The starting design was a 117-residue nanobody set against a mostly helical patch of its target, a DUF1858 domain-containing protein from Mycoplasmatota.

Target sequence: MTNISIHTSLAELIKTYPEIKEILLSLGYEKIESPLILKTVGRLMTLNKFSELNDISMEHLKNVFARHGFTLT

Starting nanobody: QVQLVESGGGLVQAGGSLRLSCAASGIISKIAVLAWYRQDPGKQRALVARIYSRGLTKYDDSVKGRFTISRDNAKNTVHLQMNSLKPEDTAVYYCNADDPRRDIEYWGQGTQVTVSS

Computed backbone of the complex, before any changes:
Amino acid sequence: MTNISIHTSLAELIKTYPEIKEILLSLGYEKIESPLILKTVGRLMTLNKFSELNDISMEHLKNVFARHGFTLT
Amino acid sequence: QVQLVESGGGLVQAGGSLRLSCAASGIISKIAVLAWYRQDPGKQRALVARIYSRGLTKYDDSVKGRFTISRDNAKNTVHLQMNSLKPEDTAVYYCNADDPRRDIEYWGQGTQVTVSS
């Protein structure tokens, strides 16, 4: 289990843990495939904001990420 | 509803190879995450290999270099090529499909792999 903050930018998370990009794709966030989006929006986007903007509950995100070895804090 | 059916298990001598196959009897999302787990008696299921929708793979350290996970979205299947098998690889192997968007997992019934010394 690896702890990650819901307030860390997606760009930073993906740099450290590349599988997070794949998890986001599997959640339906196809924009994350774009290097341009990752370099721009990805620096400002966080899992907390992703949850709000995509109407995915934090409980849902916690369950998914836990199955992939991540504890959201 | 999705049902997963494993095949390809059996008895093999140490150093041998097996190829596990898992077929889905329903529609699995192309973005679903597919995996193989193993279960030893009295223990929880443990990840062996995982393959993401774009082909990124993750392996347990004990199988790296010996096992290869692959998926065929057209045939709705996932495979585990198991080479250089050791007696400690003996376990029940389960196919898993994870649909993160729906927060749902599907499990197969398992296939026995037995590696004799």

All structures and binding effects were computed, not measured. Numbering is sequential along each chain rather than by an antibody scheme, and residues belong to the nanobody unless assigned to the target.

In CDR1, Ile31 and Val33 rested on target Ser26 and His68, respectively. CDR2 faced the acidic target residues Glu19, Glu22 and Glu33. In CDR3, Pro100 lay against target Ser26, Leu27 and Val64, while Asp98 and Asp103 formed salt bridges with target Arg67. Each round made two replacements in the parent, the best design up to that point.

## Round 1: R50S and L56K

With R50S and L56K in CDR2, predicted affinity was far lower. Arg50 had hydrogen-bonded to the backbone of target Arg67 and leaned on target His68, while Leu56 had touched target Glu19 and Glu22. The variant could not be placed reliably, so its contacts were unknown.

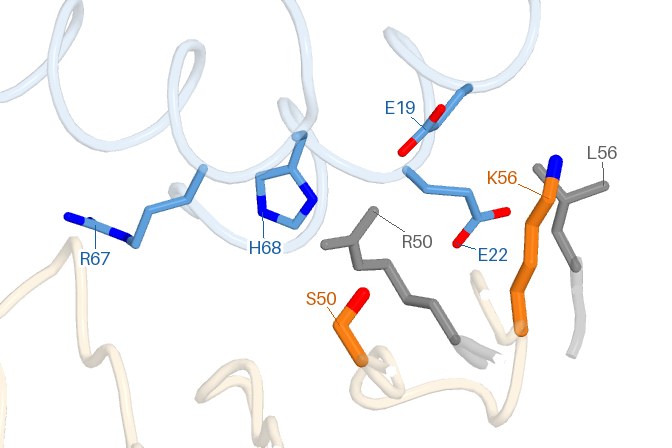
R50S and L56K near target Glu19, Glu22, Arg67 and His68, with old side chains gray, new ones orange and target residues blue. Each close-up shows one of several predicted models, with close polar atoms joined by dashes; only those that persist from model to model count as bonds in the text.

## Round 2: K58H and R102S

The K58H and R102S variant underperformed in silico. Lys58's salt bridge to target Glu19 dwindled to a faint contact, while position 102 only grazed target His60 either way. A shorter, mostly neutral histidine probably suited the glutamate less well, although Arg50 and Tyr52 gained bonds to it.

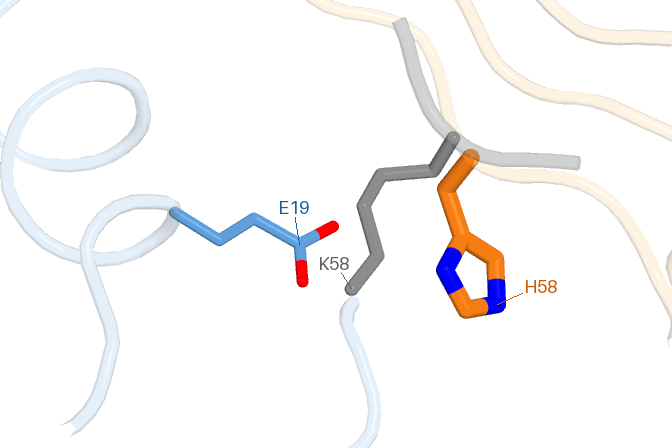
K58H beside target Glu19.

## Round 3: Y52R and D103Y

Y52R with D103Y was far less likely to bind, by the model. The replacements removed an aromatic ring lying against target Glu22 and His68 and a carboxylate bonded to target Asn63 and Arg67. Either loss could have mattered, but no dependable pose emerged.

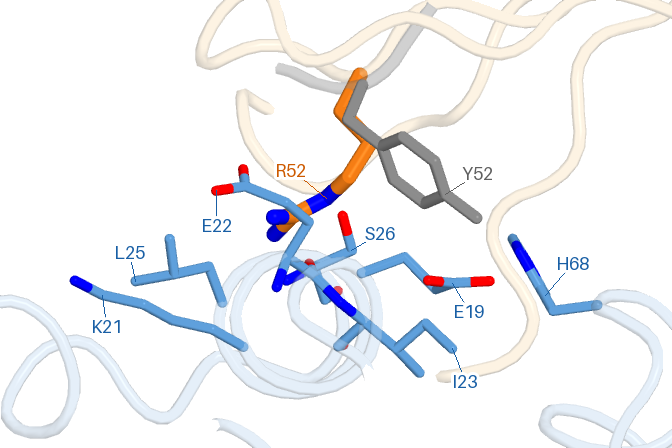
Y52R laid onto the parent's pose, near target Glu19, Glu22 and His68.

## Round 4: V33P and Y52L

Combining V33P and Y52L had a strongly negative predicted effect. Both original residues had contacted target His68, and the variant's placement was uncertain. Leucine cannot reproduce tyrosine's hydrogen bond, and proline may have distorted the CDR1 backbone.

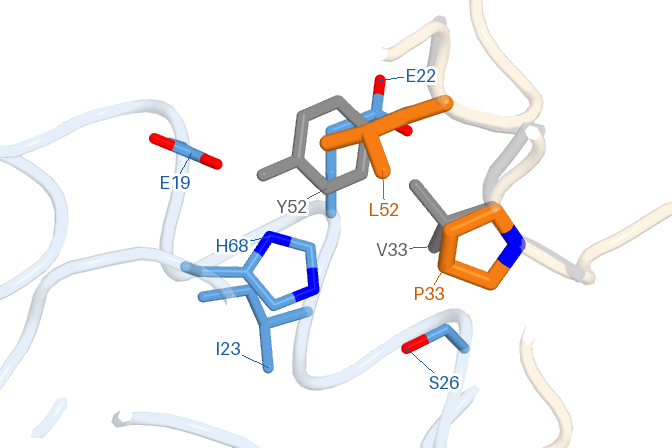
V33P and Y52L near target Glu22, Ser26 and His68.

## Round 5: K30R and D99N

K30R and D99N together outperformed the starting design in silico and were carried forward. Position 30 had no stable target contact before or after, and Asn99 merely brushed target Arg67. The benefit may have been indirect: Arg101 gained a backbone-to-backbone hydrogen bond with target Ser26, and Arg54 no longer sat near the like charge of target Lys21.

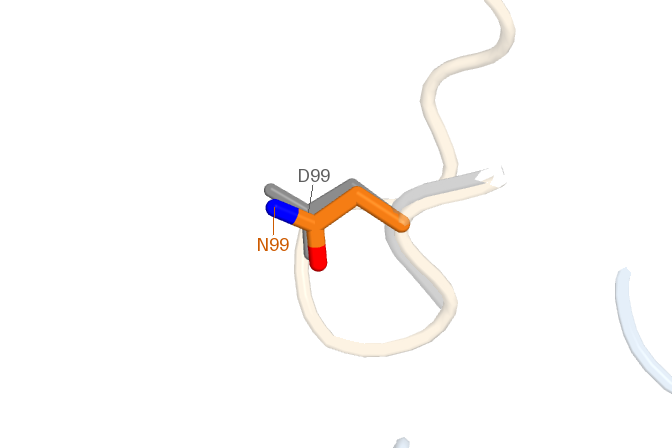
D99N, with no target residue close enough to be drawn.

## Round 6: I31A and K58Y

The design carrying I31A and K58Y was inferior by the score. Ala31 kept the backbone hydrogen bond to target Ser26 but lost isoleucine's packing there, and Tyr58 gave up the salt bridge to target Glu19. Both losses plausibly contributed, as might the disappearance of Arg101's bond to target Ser26.

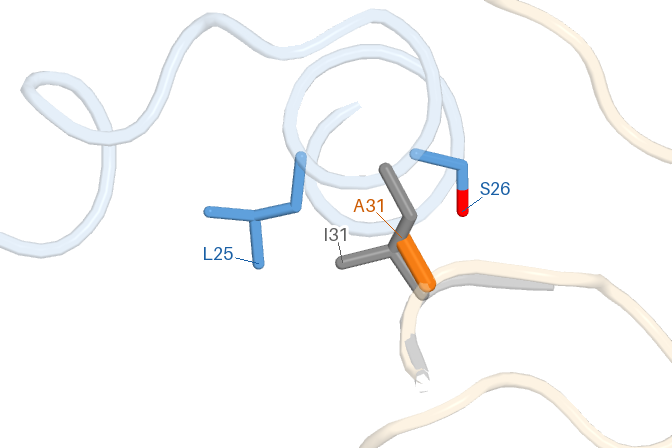
I31A beside target Leu25 and Ser26.

## Round 7: I31Y and L56I

Predicted affinity was lower with I31Y and L56I. Tyr31 retained the contacts with target Ser26 and added packing and a hydrogen bond to target Glu30. Ile56 still touched target Glu22 but no longer target Glu19. With more apparently gained than lost, the contacts did not explain the result.

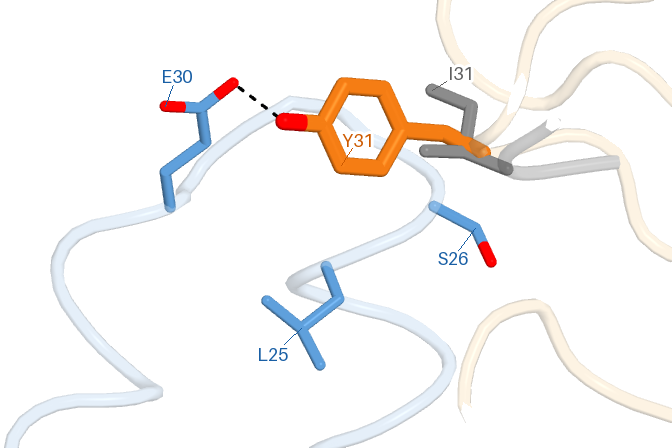
I31Y near target Leu25, Ser26 and Glu30.

## Round 8: R54S and N99H

R54S and N99H made the nanobody less likely to bind, by the model. In the parent, Arg54 lay against target Glu22 and paired with target Glu33, whereas Ser54 offered only a hydrogen bond to the former. His99 made no lasting contact. Removing a positive charge from this acidic region was a plausible cost.

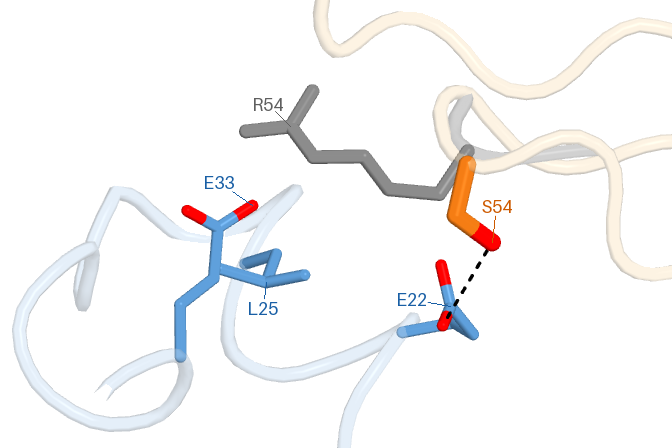
R54S near target Glu22, Leu25 and Glu33.

## Round 9: R54V and D103L

The R54V and D103L pair underperformed by a wide margin in silico. Both hydrophobic side chains still lay against the target, but Val54 lost the salt bridge to target Glu33, and Leu103 lost the bonds to target Asn63 and Arg67. Nonpolar contact seemed a poor substitute for these polar pairings.

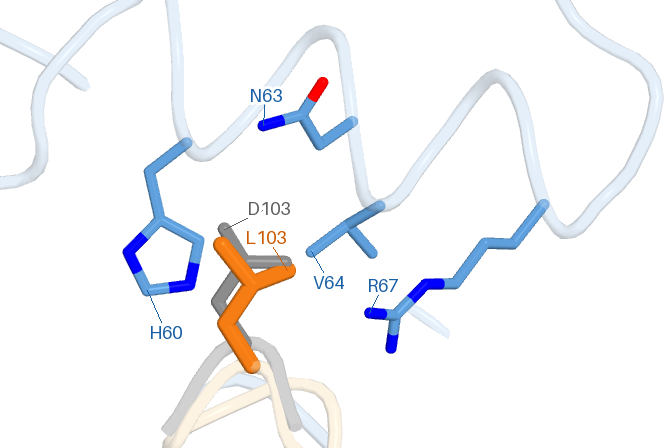
D103L among target His60, Asn63, Val64 and Arg67.

## Round 10: K58Q and N99R

For K58Q with N99R, the predicted effect was negative. Gln58 reached target Glu19 with a neutral hydrogen bond in place of a salt bridge, and Arg99 found no steady partner. As with histidine and tyrosine at 58, the missing charge may have mattered.

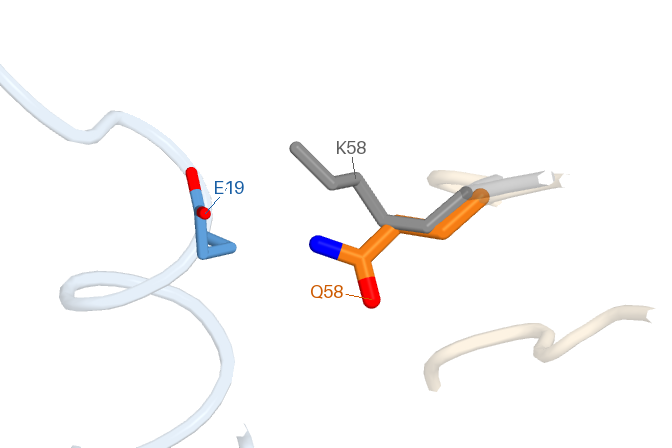
K58Q beside target Glu19.

## Round 11: V33I and R101K

V33I with R101K was superior by the score and became the parent. One carbon larger than valine, Ile33 kept its contact with target His68 and also reached target Ser26. Lys101 preserved arginine's contacts with target Ser26 and Leu27 and added a backbone hydrogen bond to target His60. Either conservative replacement could have refined the fit.

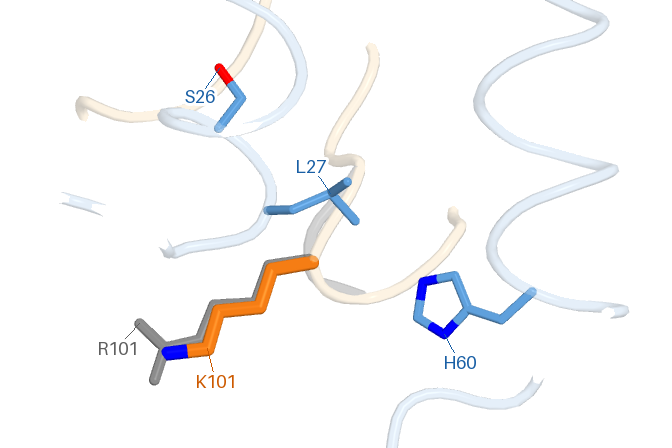
R101K near target Ser26, Leu27 and His60.

## Round 12: D98R and I104V

D98R and I104V sharply lowered predicted affinity. Arg98 put a positive charge beside target Arg67, where aspartate had formed a salt bridge, and Asp103 also lost its bonds to target Asn63 and Arg67. Since Ile104 had hardly touched the target, charge reversal was the likelier cause.

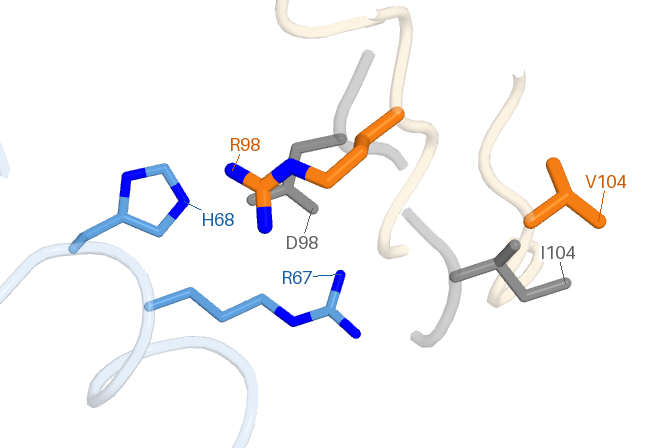
D98R and I104V near target Arg67 and His68.

## Round 13: D98Q and P100V

The variant with D98Q and P100V was inferior to the parent by the score. Val100 reproduced proline's contacts, while Gln98 kept the hydrogen bond to target His68 but lost the salt bridge to target Arg67. Glu105 took up a bridge to that arginine, apparently without compensating, and Lys101 lost its backbone bond to target Ser26.

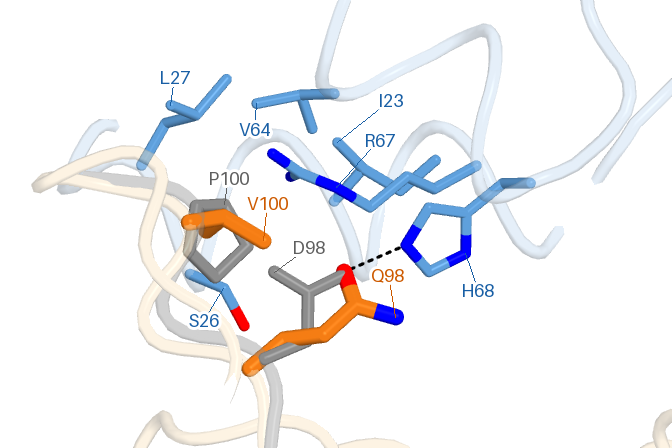
D98Q and P100V near target Ser26, Leu27, Val64, Arg67 and His68.

## Round 14: I33Y and I104V

Binding was less likely, by the model, with I33Y and I104V. Tyr33 hydrogen-bonded to the backbone of target Arg67, but positions 31 and 33 both lost hold of target Ser26. Val104 stayed peripheral. The bulky ring may have displaced CDR1, at a cost that Arg30's new salt bridge to target Glu30 did not offset.

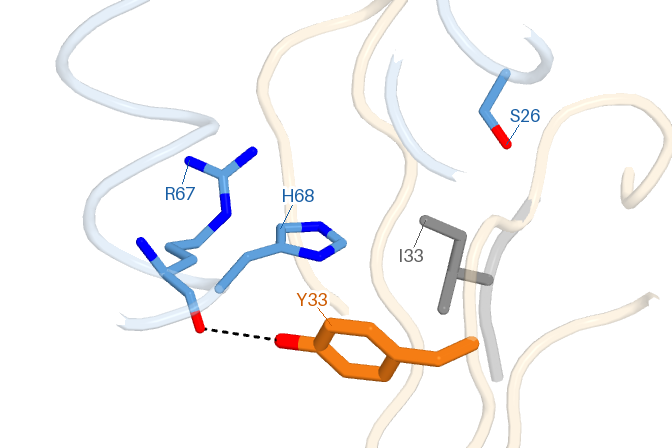
I33Y near target Ser26, Arg67 and His68.

## Round 15: L56S and P100L

L56S and P100L had a positive predicted effect, and both were kept. Leu100 retained proline's contacts and extended to target Ile23, perhaps filling the hydrophobic patch more fully. Ser56 exchanged nonpolar contact with two glutamates for a hydrogen bond to target Glu22. Nearby, Arg50 and Tyr52 gained bonds to target Glu19, though Tyr52 left target His68 and Lys101 lost its bond to target Ser26.

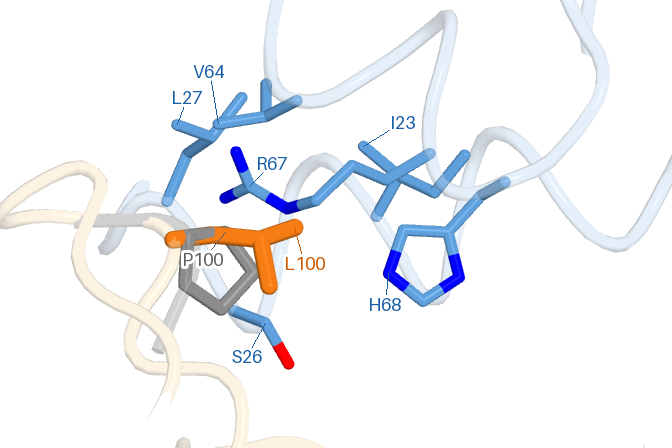
P100L among target Ile23, Ser26, Leu27 and Val64.

## Round 16: K58R and D103Q

By the score, K58R with D103Q was far inferior. Arg58 maintained the salt bridge to target Glu19, although Arg50 lost its own. Gln103 kept only its contact with target His60, giving up target Asn63, Val64 and Arg67. This again suggested a need for negative charge at 103.

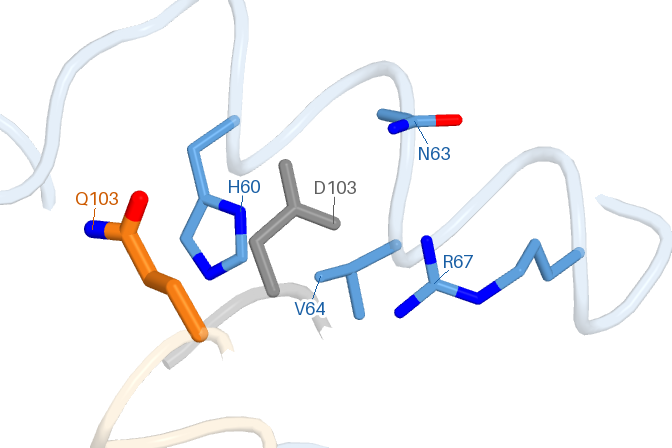
D103Q among target His60, Asn63, Val64 and Arg67.

## Round 17: S56L and K101R

Restoring two starting residues through S56L and K101R gave lower predicted affinity. Leu56 touched target Glu22 without serine's hydrogen bond, while Arg101 rested on target Leu27 as lysine had. The lost bond was one possible cause, and Asp103 also slipped away from target Val64.

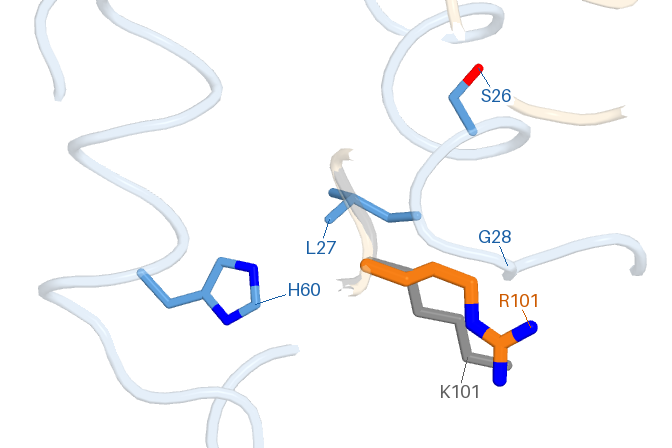
K101R near target Ser26, Leu27, Gly28 and His60.

## The resulting design

The best design came from round 15 and carried K30R, V33I, L56S, D99N, P100L and R101K. It far outperformed the starting nanobody in silico, with a confidently modelled interface.

Final nanobody: QVQLVESGGGLVQAGGSLRLSCAASGIISRIAILAWYRQDPGKQRALVARIYSRGSTKYDDSVKGRFTISRDNAKNTVHLQMNSLKPEDTAVYYCNADNLKRDIEYWGQGTQVTVSS

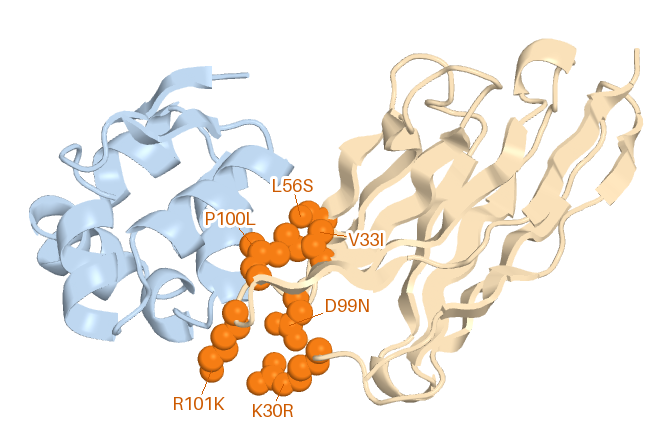
The final complex, with the target pale blue, the nanobody pale orange and side chains that differ from the start as orange spheres.

Because replacements came in pairs, preferences at single positions remain inferences. The predictions favored matching charges on both sides of the site: Asp98 and Asp103 against target Arg67, Arg50 and Lys58 against target Glu19, and Arg54 against target Glu33. Near the acidic side, they also favored hydroxyl groups, with Tyr52 bonding to target Glu19 and Ser56 to target Glu22.

Between these polar anchors, the preferred side chains were aliphatic: Leu100 on target Ile23, Leu27 and Val64, Ile31 on target Ser26, and Ile33 spanning target Ser26 and His68. The predictions argued against neutralizing the charged anchors, replacing Tyr52, shrinking Ile31 or putting tyrosine at 31 or 33. Among the clearest things to avoid were a positive charge at 98 and the loss of Asp103, which accompanied a large predicted drop whenever they were tried.